Client: What surface does this nanobody cover on the periplasmic mercury ion-binding protein from Pseudomonadota?

The target sequence is MKQLFLTTMLAIGVAAAQAAPQTVTLDVPGMTCAACPITVKKAISKVEGVNKVDVSYEKRQAVVTFDDAKATVQKLTQATENAGYPSTVKR

The starting nanobody is EVQLVESGGGLVQPGRSLTLSCAASGFTFSSFSFGWYRQAPGKQRELVAAILQGETFYADSVKGRFTISRDNAKNSIYLQMNSLRPEDTALYYCAASTPNGTPQYWGQGTQVTVSS

Modelled complex:
């Protein structure tokens, strides 16, 4: 008598669904000093879920790629504001 | 009084290298951030590279070719420019900022010309 042990077939992939990366552009008009892009990039990078930060000094912008399951645009703008660099969403 | 004096500019052929220096005085060097800017005729001044303590920033147009560095013992900042191109021709300025980003202080500039 062979009982099928189904115990191994309920290895649920608790494969958390991979959240699609989102990209937003922030206008950061206060980036007027040489080191300002360094400070802005660090502030955004500290937000959980941020994957990439590409800062343009000449455009006064930061392009942020993030996991929208972990981060929000509000958390990104709050992070730059807390660092002394208020920002607004371009998109 | 804060003073920044650039040197090392000149005329060089495309593909060559040049090192700019910026001598700083009149402040506590280690607490400031530094940047190299450039301005070509008829264009706006643009940030080329910046350094704050151990962290750096580079404009996309110079990444992989230019390196900013600082020497605290000499109160100096350097810009190593490799693989120079004609579009790198500009007046290059050293700038210093306080830890909170203002005020900004500027040197008088040193000319870099990349031409055959």
């Amino acid at each position: 008598m062979k009982q099928l042990f189904l115990t191994t077939m309920l290895a649920i992939g608790v494969a958390a669904a991979q959240a699609a990366p989102q990209t937003v552009t922030l206008d950061v008009p206060g980036m007027t000093c040489a080191a300002c892009p360094i400070t802005v990039k660090k502030a955004i990078s500290k937000v959980e879920g941020v994957n990439k930060v590409d800062v343009s000094y000449e455009k006064r912008q930061a392009v942020v790629t993030f996991d929208d399951a972990k981060a929000t645009v509000q958390k990104l703008t709050q992070a730059t504001e807390n660092a002394g660099y208020p920002s607004t969403v371009k998109r | 009084e804060v003073q920044l004096v650039e040197s090392g500019g000149g005329l060089v052929q495309p593909g060559r290298s040049l090192t700019l220096s910026c001598a700083a005085s009149g402040f506590t060097f280690s607490s400031f951030s530094f940047g190299w800017y450039r301005q070509a005729p008829g264009k706006q001044r643009e940030l080329v590279a910046a350094i704050l303590q151990g962290e750096t920033f580079y404009a996309d147009s110079v990444k992989g070719r230019f390196t900013i560095s600082r020497d605290n013992a000499k109160n100096s900042i350097y810009l190593q420019m490799n693989s120079l191109r004609p579009e790198d021709t500009a007046l290059y300025y050293c700038a210093a900022s306080t830890p909170n980003g203002t005020p900004q202080y500027w040197g008088q500039g040193t000319q870099v010309t990349v031409s055959s």

Consultant: It covers the target's loop at Cys33 and Ala34, the helix carrying Ala35, Pro37, Ile38 and Lys42, and a neighboring stretch from Val55 to Glu58. Numbering is sequential along each chain, not an antibody scheme. The structures are modeled, so every binding effect here is a prediction, not a measurement.

Client: The first trial puts leucine in place of Thr102, a binder CDR3 residue with no stable target contact. What happens?

Consultant: Predicted affinity decreases, and the variant cannot be placed reliably on the target. The contacts don't explain why. Threonine stays.

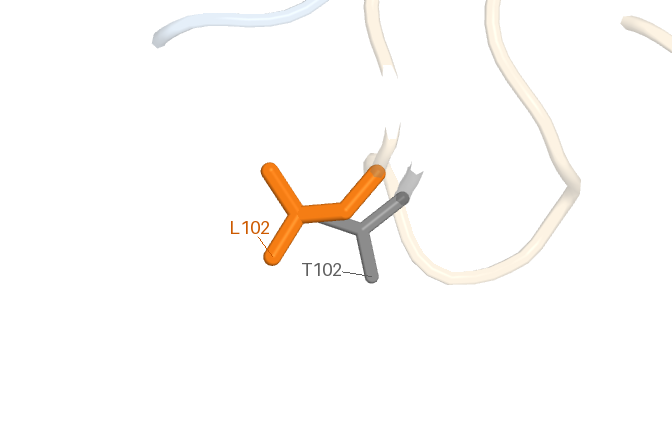
Leucine in place of binder Thr102, with no target residue near enough to draw; close-ups show old side chains in gray, new ones in orange and target residues in blue. In every panel, a dashed line is a polar contact in that particular model; the discussion ignores those that don't recur across predictions.

Client: What about valine in place of Phe57 in CDR2? That ring rests against target Pro37, Ile38, Val55 and Tyr57.

Consultant: Computed binding goes down, and the binding arrangement becomes uncertain. Valine is hydrophobic too, but probably too short to span the patch the ring covers.

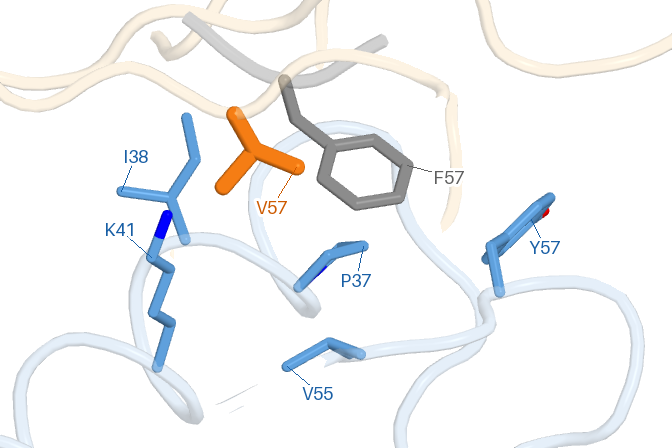
Valine in place of binder Phe57, with target Pro37, Ile38, Val55 and Tyr57.

Client: And tyrosine in place of Glu55? This CDR2 glutamate touches target Ile38 and forms a salt bridge with Lys42.

Consultant: Predicted affinity decreases sharply. No dependable pose emerges, but a bulky, neutral ring plausibly makes a poor replacement for an acid beside the target's lysine.

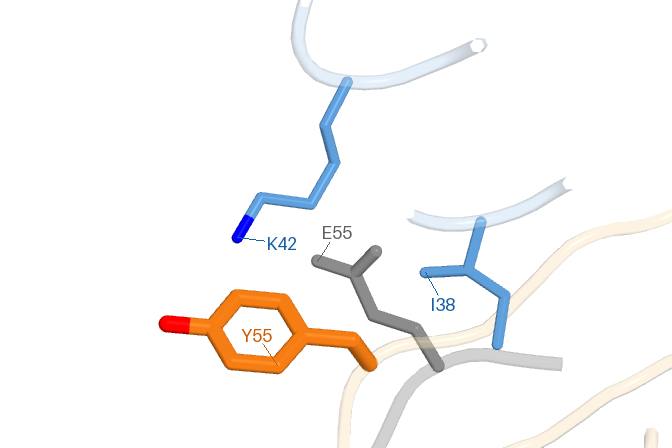
Tyrosine in place of binder Glu55, with target Ile38 and Lys42.

Client: Still on the starting design, what does tyrosine in place of Phe57 do at the patch around target Pro37 and Ile38?

Consultant: Computed binding goes up greatly, making this the best design so far. The ring gives up target Val55 but still meets Pro37, Ile38 and Tyr57, and it adds a hydrogen bond to the backbone of target Tyr57. Binder Gln104 also gains one to the backbone of target Ala34. The hydroxyl likely anchors a ring that already fits.

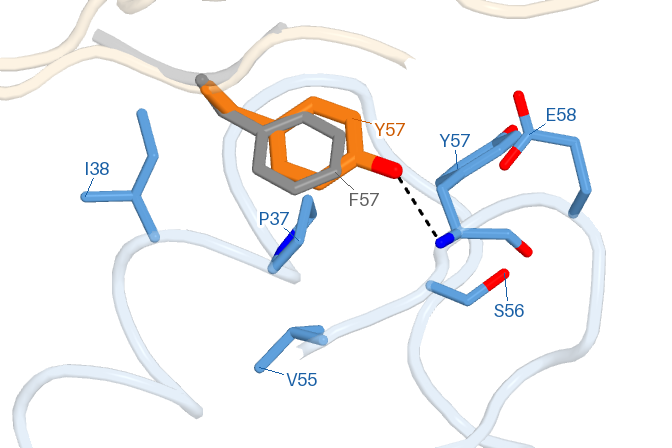
Tyrosine in place of binder Phe57, with target Pro37, Ile38 and Val55 through Glu58.

Client: In that design, binder Glu55 touches only target Ile38. How does aspartate in place of Glu55 fare?

Consultant: Predicted affinity is about the same, so the substitution is not kept. Aspartate meets target Ile38 and forms a salt bridge with Lys42, while binder Lys63 pairs with target Asp54. Losses may offset this: binder Tyr37 stops packing against target Tyr57, and binder Gln104 loses its new hydrogen bond.

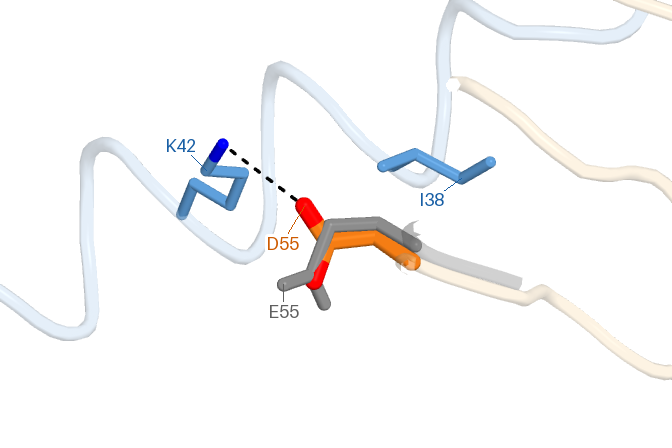
Aspartate in place of binder Glu55, with target Ile38 and Lys42.

Client: Suppose aspartate in place of Glu55 comes with valine in place of Ser97, a CDR3 residue with no lasting contact.

Consultant: Predicted affinity increases, and both are carried forward. Asp55 again meets target Ile38 and pairs with Lys42, while Val97 lies against target Cys33 and Ala34. Since aspartate alone is neutral, the gain probably comes from valine giving that loop a small nonpolar partner.

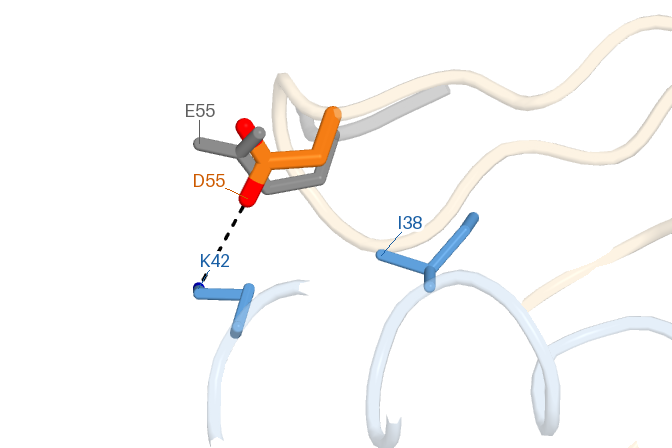
Aspartate in place of binder Glu55 in the double substitution, with target Ile38 and Lys42.

Client: What of proline in place of Asn100, also in CDR3 and without a regular target partner?

Consultant: Computed binding hardly moves, and asparagine stays. Proline grazes target Tyr85, while binder Tyr37 and Val97 lose their packing against target Ala34. The rearrangement seems to bring no net benefit.

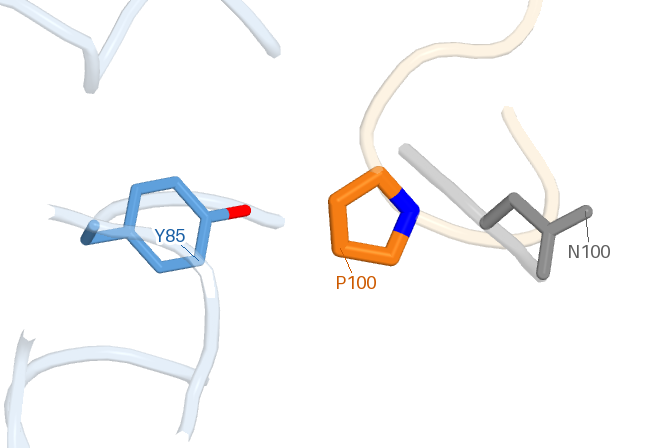
Proline in place of binder Asn100, with target Tyr85.

Client: In CDR1, Ser33 just brushes target Ala35. What follows from glycine in place of Ser33?

Consultant: A large decrease in predicted affinity, with no trustworthy pose. So faint a contact doesn't explain it. Glycine makes a backbone more flexible and may loosen the nanobody's binding surface.

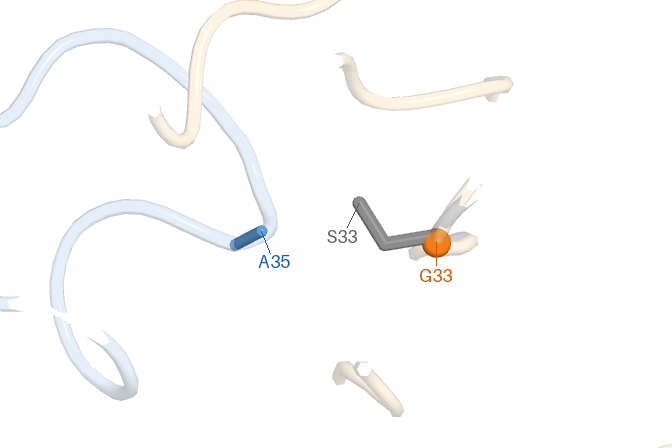
Glycine in place of binder Ser33, laid onto the earlier design's pose, with target Ala35.

Client: Take aspartate in place of binder Tyr57, with leucine in place of Thr98. The tyrosine contacts target Pro37, Ile38 and Tyr57; the CDR3 threonine has no consistent contact.

Consultant: Computed binding goes down steeply, and the complex is poorly defined. Losing the ring is a likely cause, though this trial cannot separate the two substitutions.

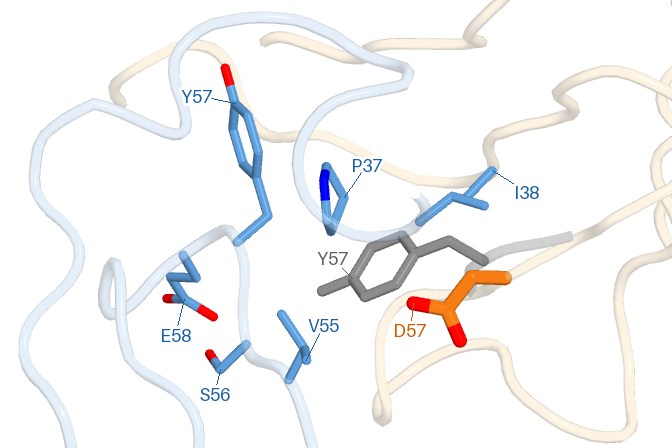
Aspartate in place of binder Tyr57, laid onto the earlier design's pose, with target Pro37, Ile38 and Tyr57.

Client: How about isoleucine in place of Ser33, beside target Ala35, plus arginine in place of binder Tyr57, over the Pro37 patch?

Consultant: Predicted affinity decreases greatly. The nanobody shifts: its Ile33 reaches target Ile38, and its Arg57 touches target Pro37 and hydrogen-bonds to the Ala34 backbone. Despite new contacts with target Ala35 and Lys42, binder Tyr37, in the framework, loses its hydrogen bonds to target Ala34 and Tyr57. That may be the costly part, and either substitution could cause it.

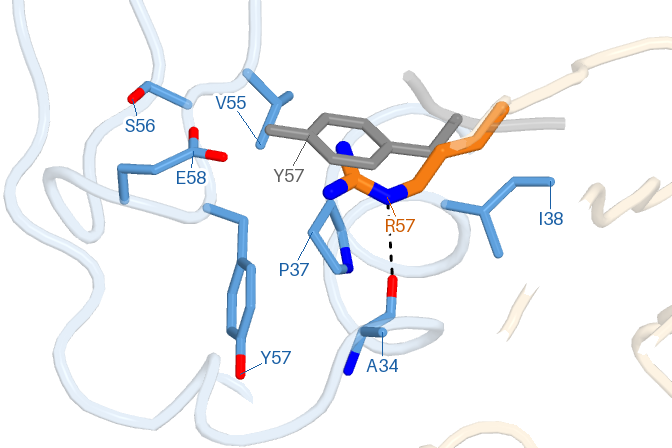
Arginine in place of binder Tyr57, with target Ala34, Pro37, Ile38 and Tyr57.

Client: Another trial has isoleucine in place of Leu52 and leucine in place of Gln104. Leu52, in CDR2, leans on target Ile38; Gln104, in CDR3, touches target Cys33 and hydrogen-bonds to the Ala34 backbone.

Consultant: Computed binding goes far down, leaving no reliable pose. Leucine cannot make glutamine's side-chain hydrogen bond, and isoleucine branches closer to the backbone than leucine does. Either difference might be responsible.

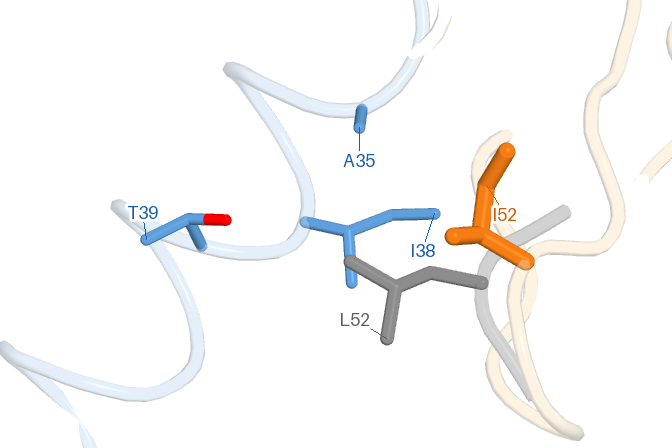
Isoleucine in place of binder Leu52, with target Ala35, Ile38 and Thr39.

Client: And isoleucine in place of Asp55, which lies against target Ile38 and Lys42 and pairs with the lysine's charge?

Consultant: There is a large decrease in predicted affinity, and the nanobody's placement is uncertain. As with tyrosine here, removing the acid probably costs a useful attraction.

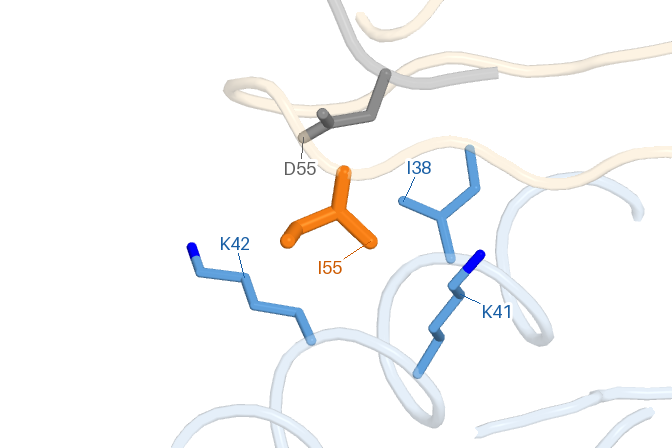
Isoleucine in place of binder Asp55, with target Ile38, Lys41 and Lys42.

Client: What about methionine in place of Ser33, which skims target Ala35, together with tyrosine in place of Gln104, which holds target Cys33 and Ala34?

Consultant: Computed binding goes down markedly, without a convincing pose. Both side chains grow and may crowd the target's loop, but neither can be blamed individually.

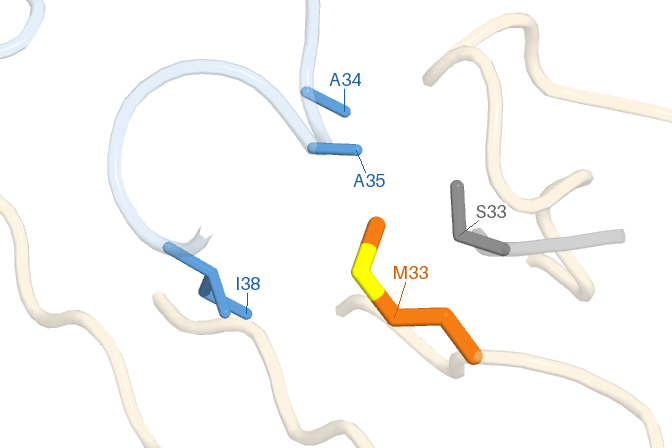
Methionine in place of binder Ser33, with target Ala34, Ala35 and Ile38.

Client: Pro103 in CDR3 makes no persistent target contact. What does arginine in place of Pro103 do?

Consultant: Predicted affinity increases, and this becomes the best design so far. Arginine has no persistent contact either, so the contacts don't explain the gain. Replacing a rigid proline might let the loop beside binder Gln104 settle more favorably.

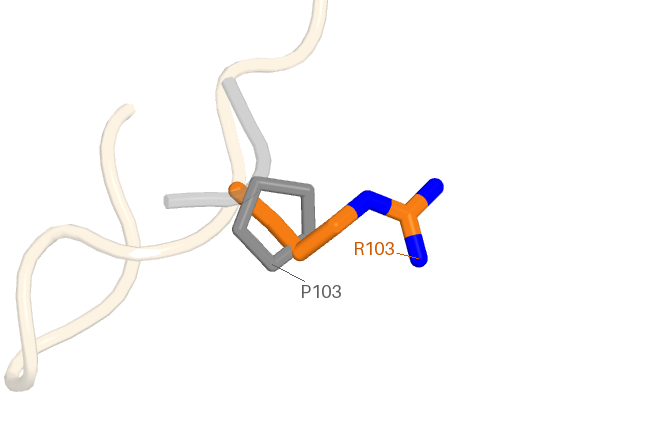
Arginine in place of binder Pro103, with no target residue near enough to draw.

Client: Now binder Asp55 has only its salt bridge to target Lys42. How does isoleucine in place of Asp55 fare in this background?

Consultant: Computed binding goes down, so aspartate stays. This time isoleucine does settle against target Ile38 and Lys42, but nonpolar contact apparently cannot make up for the charge pair.

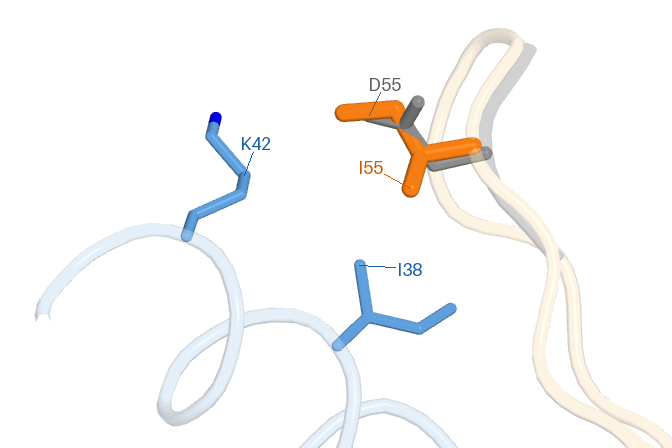
Isoleucine in place of binder Asp55, with target Ile38 and Lys42.

Client: And serine in place of Thr98, which has no regular contact with the target?

Consultant: Predicted affinity is essentially unchanged, and threonine is retained. Serine finds no partner either, and binder Gln104 loses its packing against target Cys33. Threonine's methyl group seems to matter little.

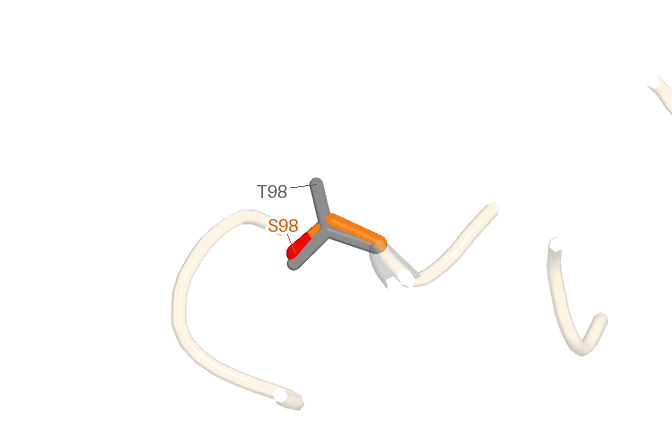
Serine in place of binder Thr98, with no target residue near enough to draw.

Client: What happens with glutamate in place of Leu52, which rests on target Ile38?

Consultant: Computed binding stays about level, and leucine remains. Glutamate keeps the Ile38 contact and adds a salt bridge to target Lys42. Binder Asp55 already pairs with that lysine, so another acid may only repay the cost of shedding its water.

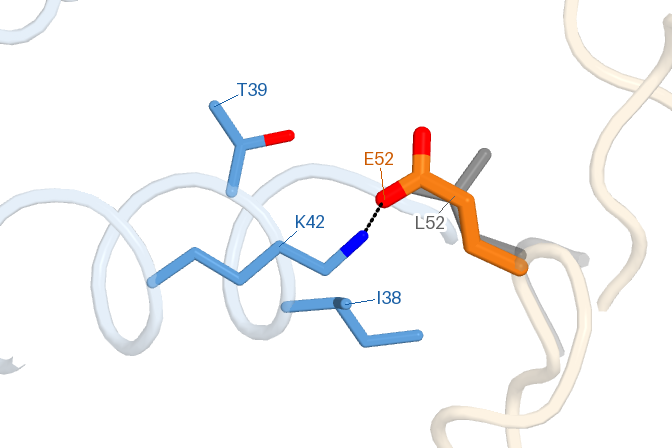
Glutamate in place of binder Leu52, with target Ile38, Thr39 and Lys42.

Client: What about aspartate in place of binder Tyr57 on its own? The tyrosine covers target Pro37, Ile38 and Tyr57 and makes its backbone hydrogen bond.

Consultant: Predicted affinity decreases. Aspartate keeps only the Ile38 contact, although binder Asp55 gains packing against target Lys42. A short, charged side chain probably can neither cover this nonpolar patch nor reach the backbone beyond it.

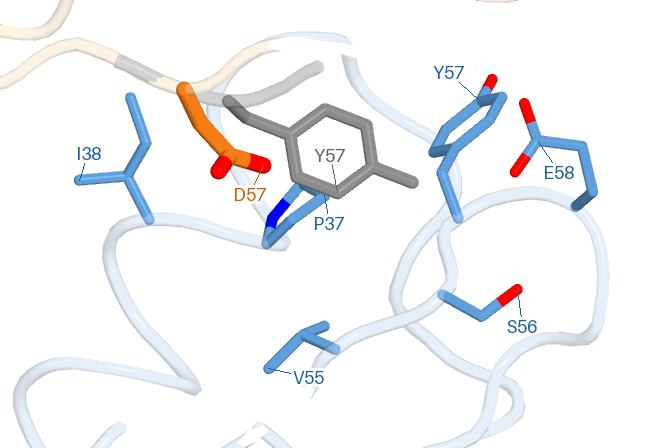
Aspartate in place of binder Tyr57, with target Pro37, Ile38 and Tyr57.

Client: Consider leucine in place of that same binder Tyr57, along with valine in place of Thr56, a CDR2 residue in glancing contact with target Ile38.

Consultant: Computed binding goes down heavily, with no well-defined pose. Leucine lacks both the flat ring and the hydroxyl, which fits the other results at this position, though valine may contribute.

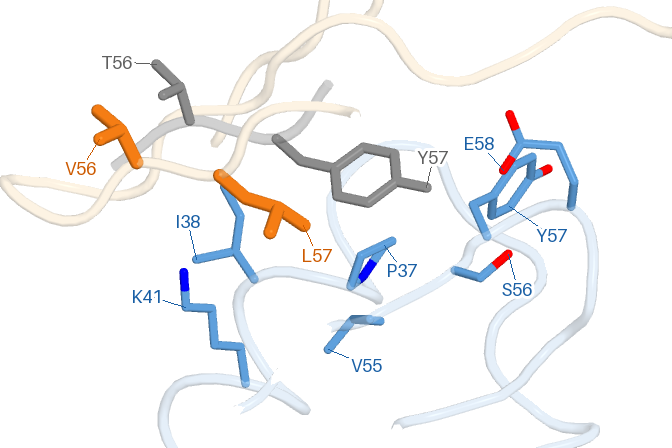
Leucine in place of binder Tyr57 and valine in place of Thr56, with target Pro37, Ile38, Lys41 and Tyr57.

Client: Which design is best overall?

Consultant: The one with aspartate in place of Glu55, tyrosine in place of Phe57, valine in place of Ser97 and arginine in place of Pro103. Its predicted affinity is far above the starting design's, and its interface is modeled with confidence.

Its sequence is EVQLVESGGGLVQPGRSLTLSCAASGFTFSSFSFGWYRQAPGKQRELVAAILQGDTYYADSVKGRFTISRDNAKNSIYLQMNSLRPEDTALYYCAAVTPNGTRQYWGQGTQVTVSS

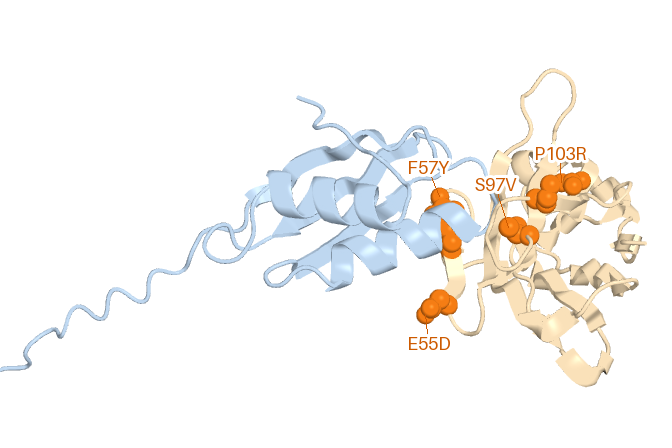
The whole final complex, with the target pale blue, the binder pale orange and side chains that differ from the start as orange spheres.

Client: So what does this target want from a binder?

Consultant: The predictions favor an aromatic ring at binder position 57, preferably tyrosine, to cover target Pro37 and Ile38 and hydrogen-bond to the backbone of target Tyr57. They favor an acid at binder position 55, near target Lys42, with aspartate and glutamate about equal. At binder position 52, leucine or glutamate serves against target Ile38.

Around target Cys33 and Ala34, they favor a small nonpolar side chain, valine, at binder position 97. The best design also keeps binder Tyr37 and Gln104 hydrogen-bonded to the target's Ala34 backbone, with binder Leu47 and Ala50 packed against that alanine, though none of these is tested alone. Arginine at binder position 103 is favored for reasons that remain unclear.

On the binder, the predictions disfavor losing the ring at 57, trading the acid at 55 for a hydrophobic side chain, and putting glycine at 33 or leucine at 102. Larger residues at 33 and replacements for Gln104 also look risky, though that evidence comes only from paired substitutions.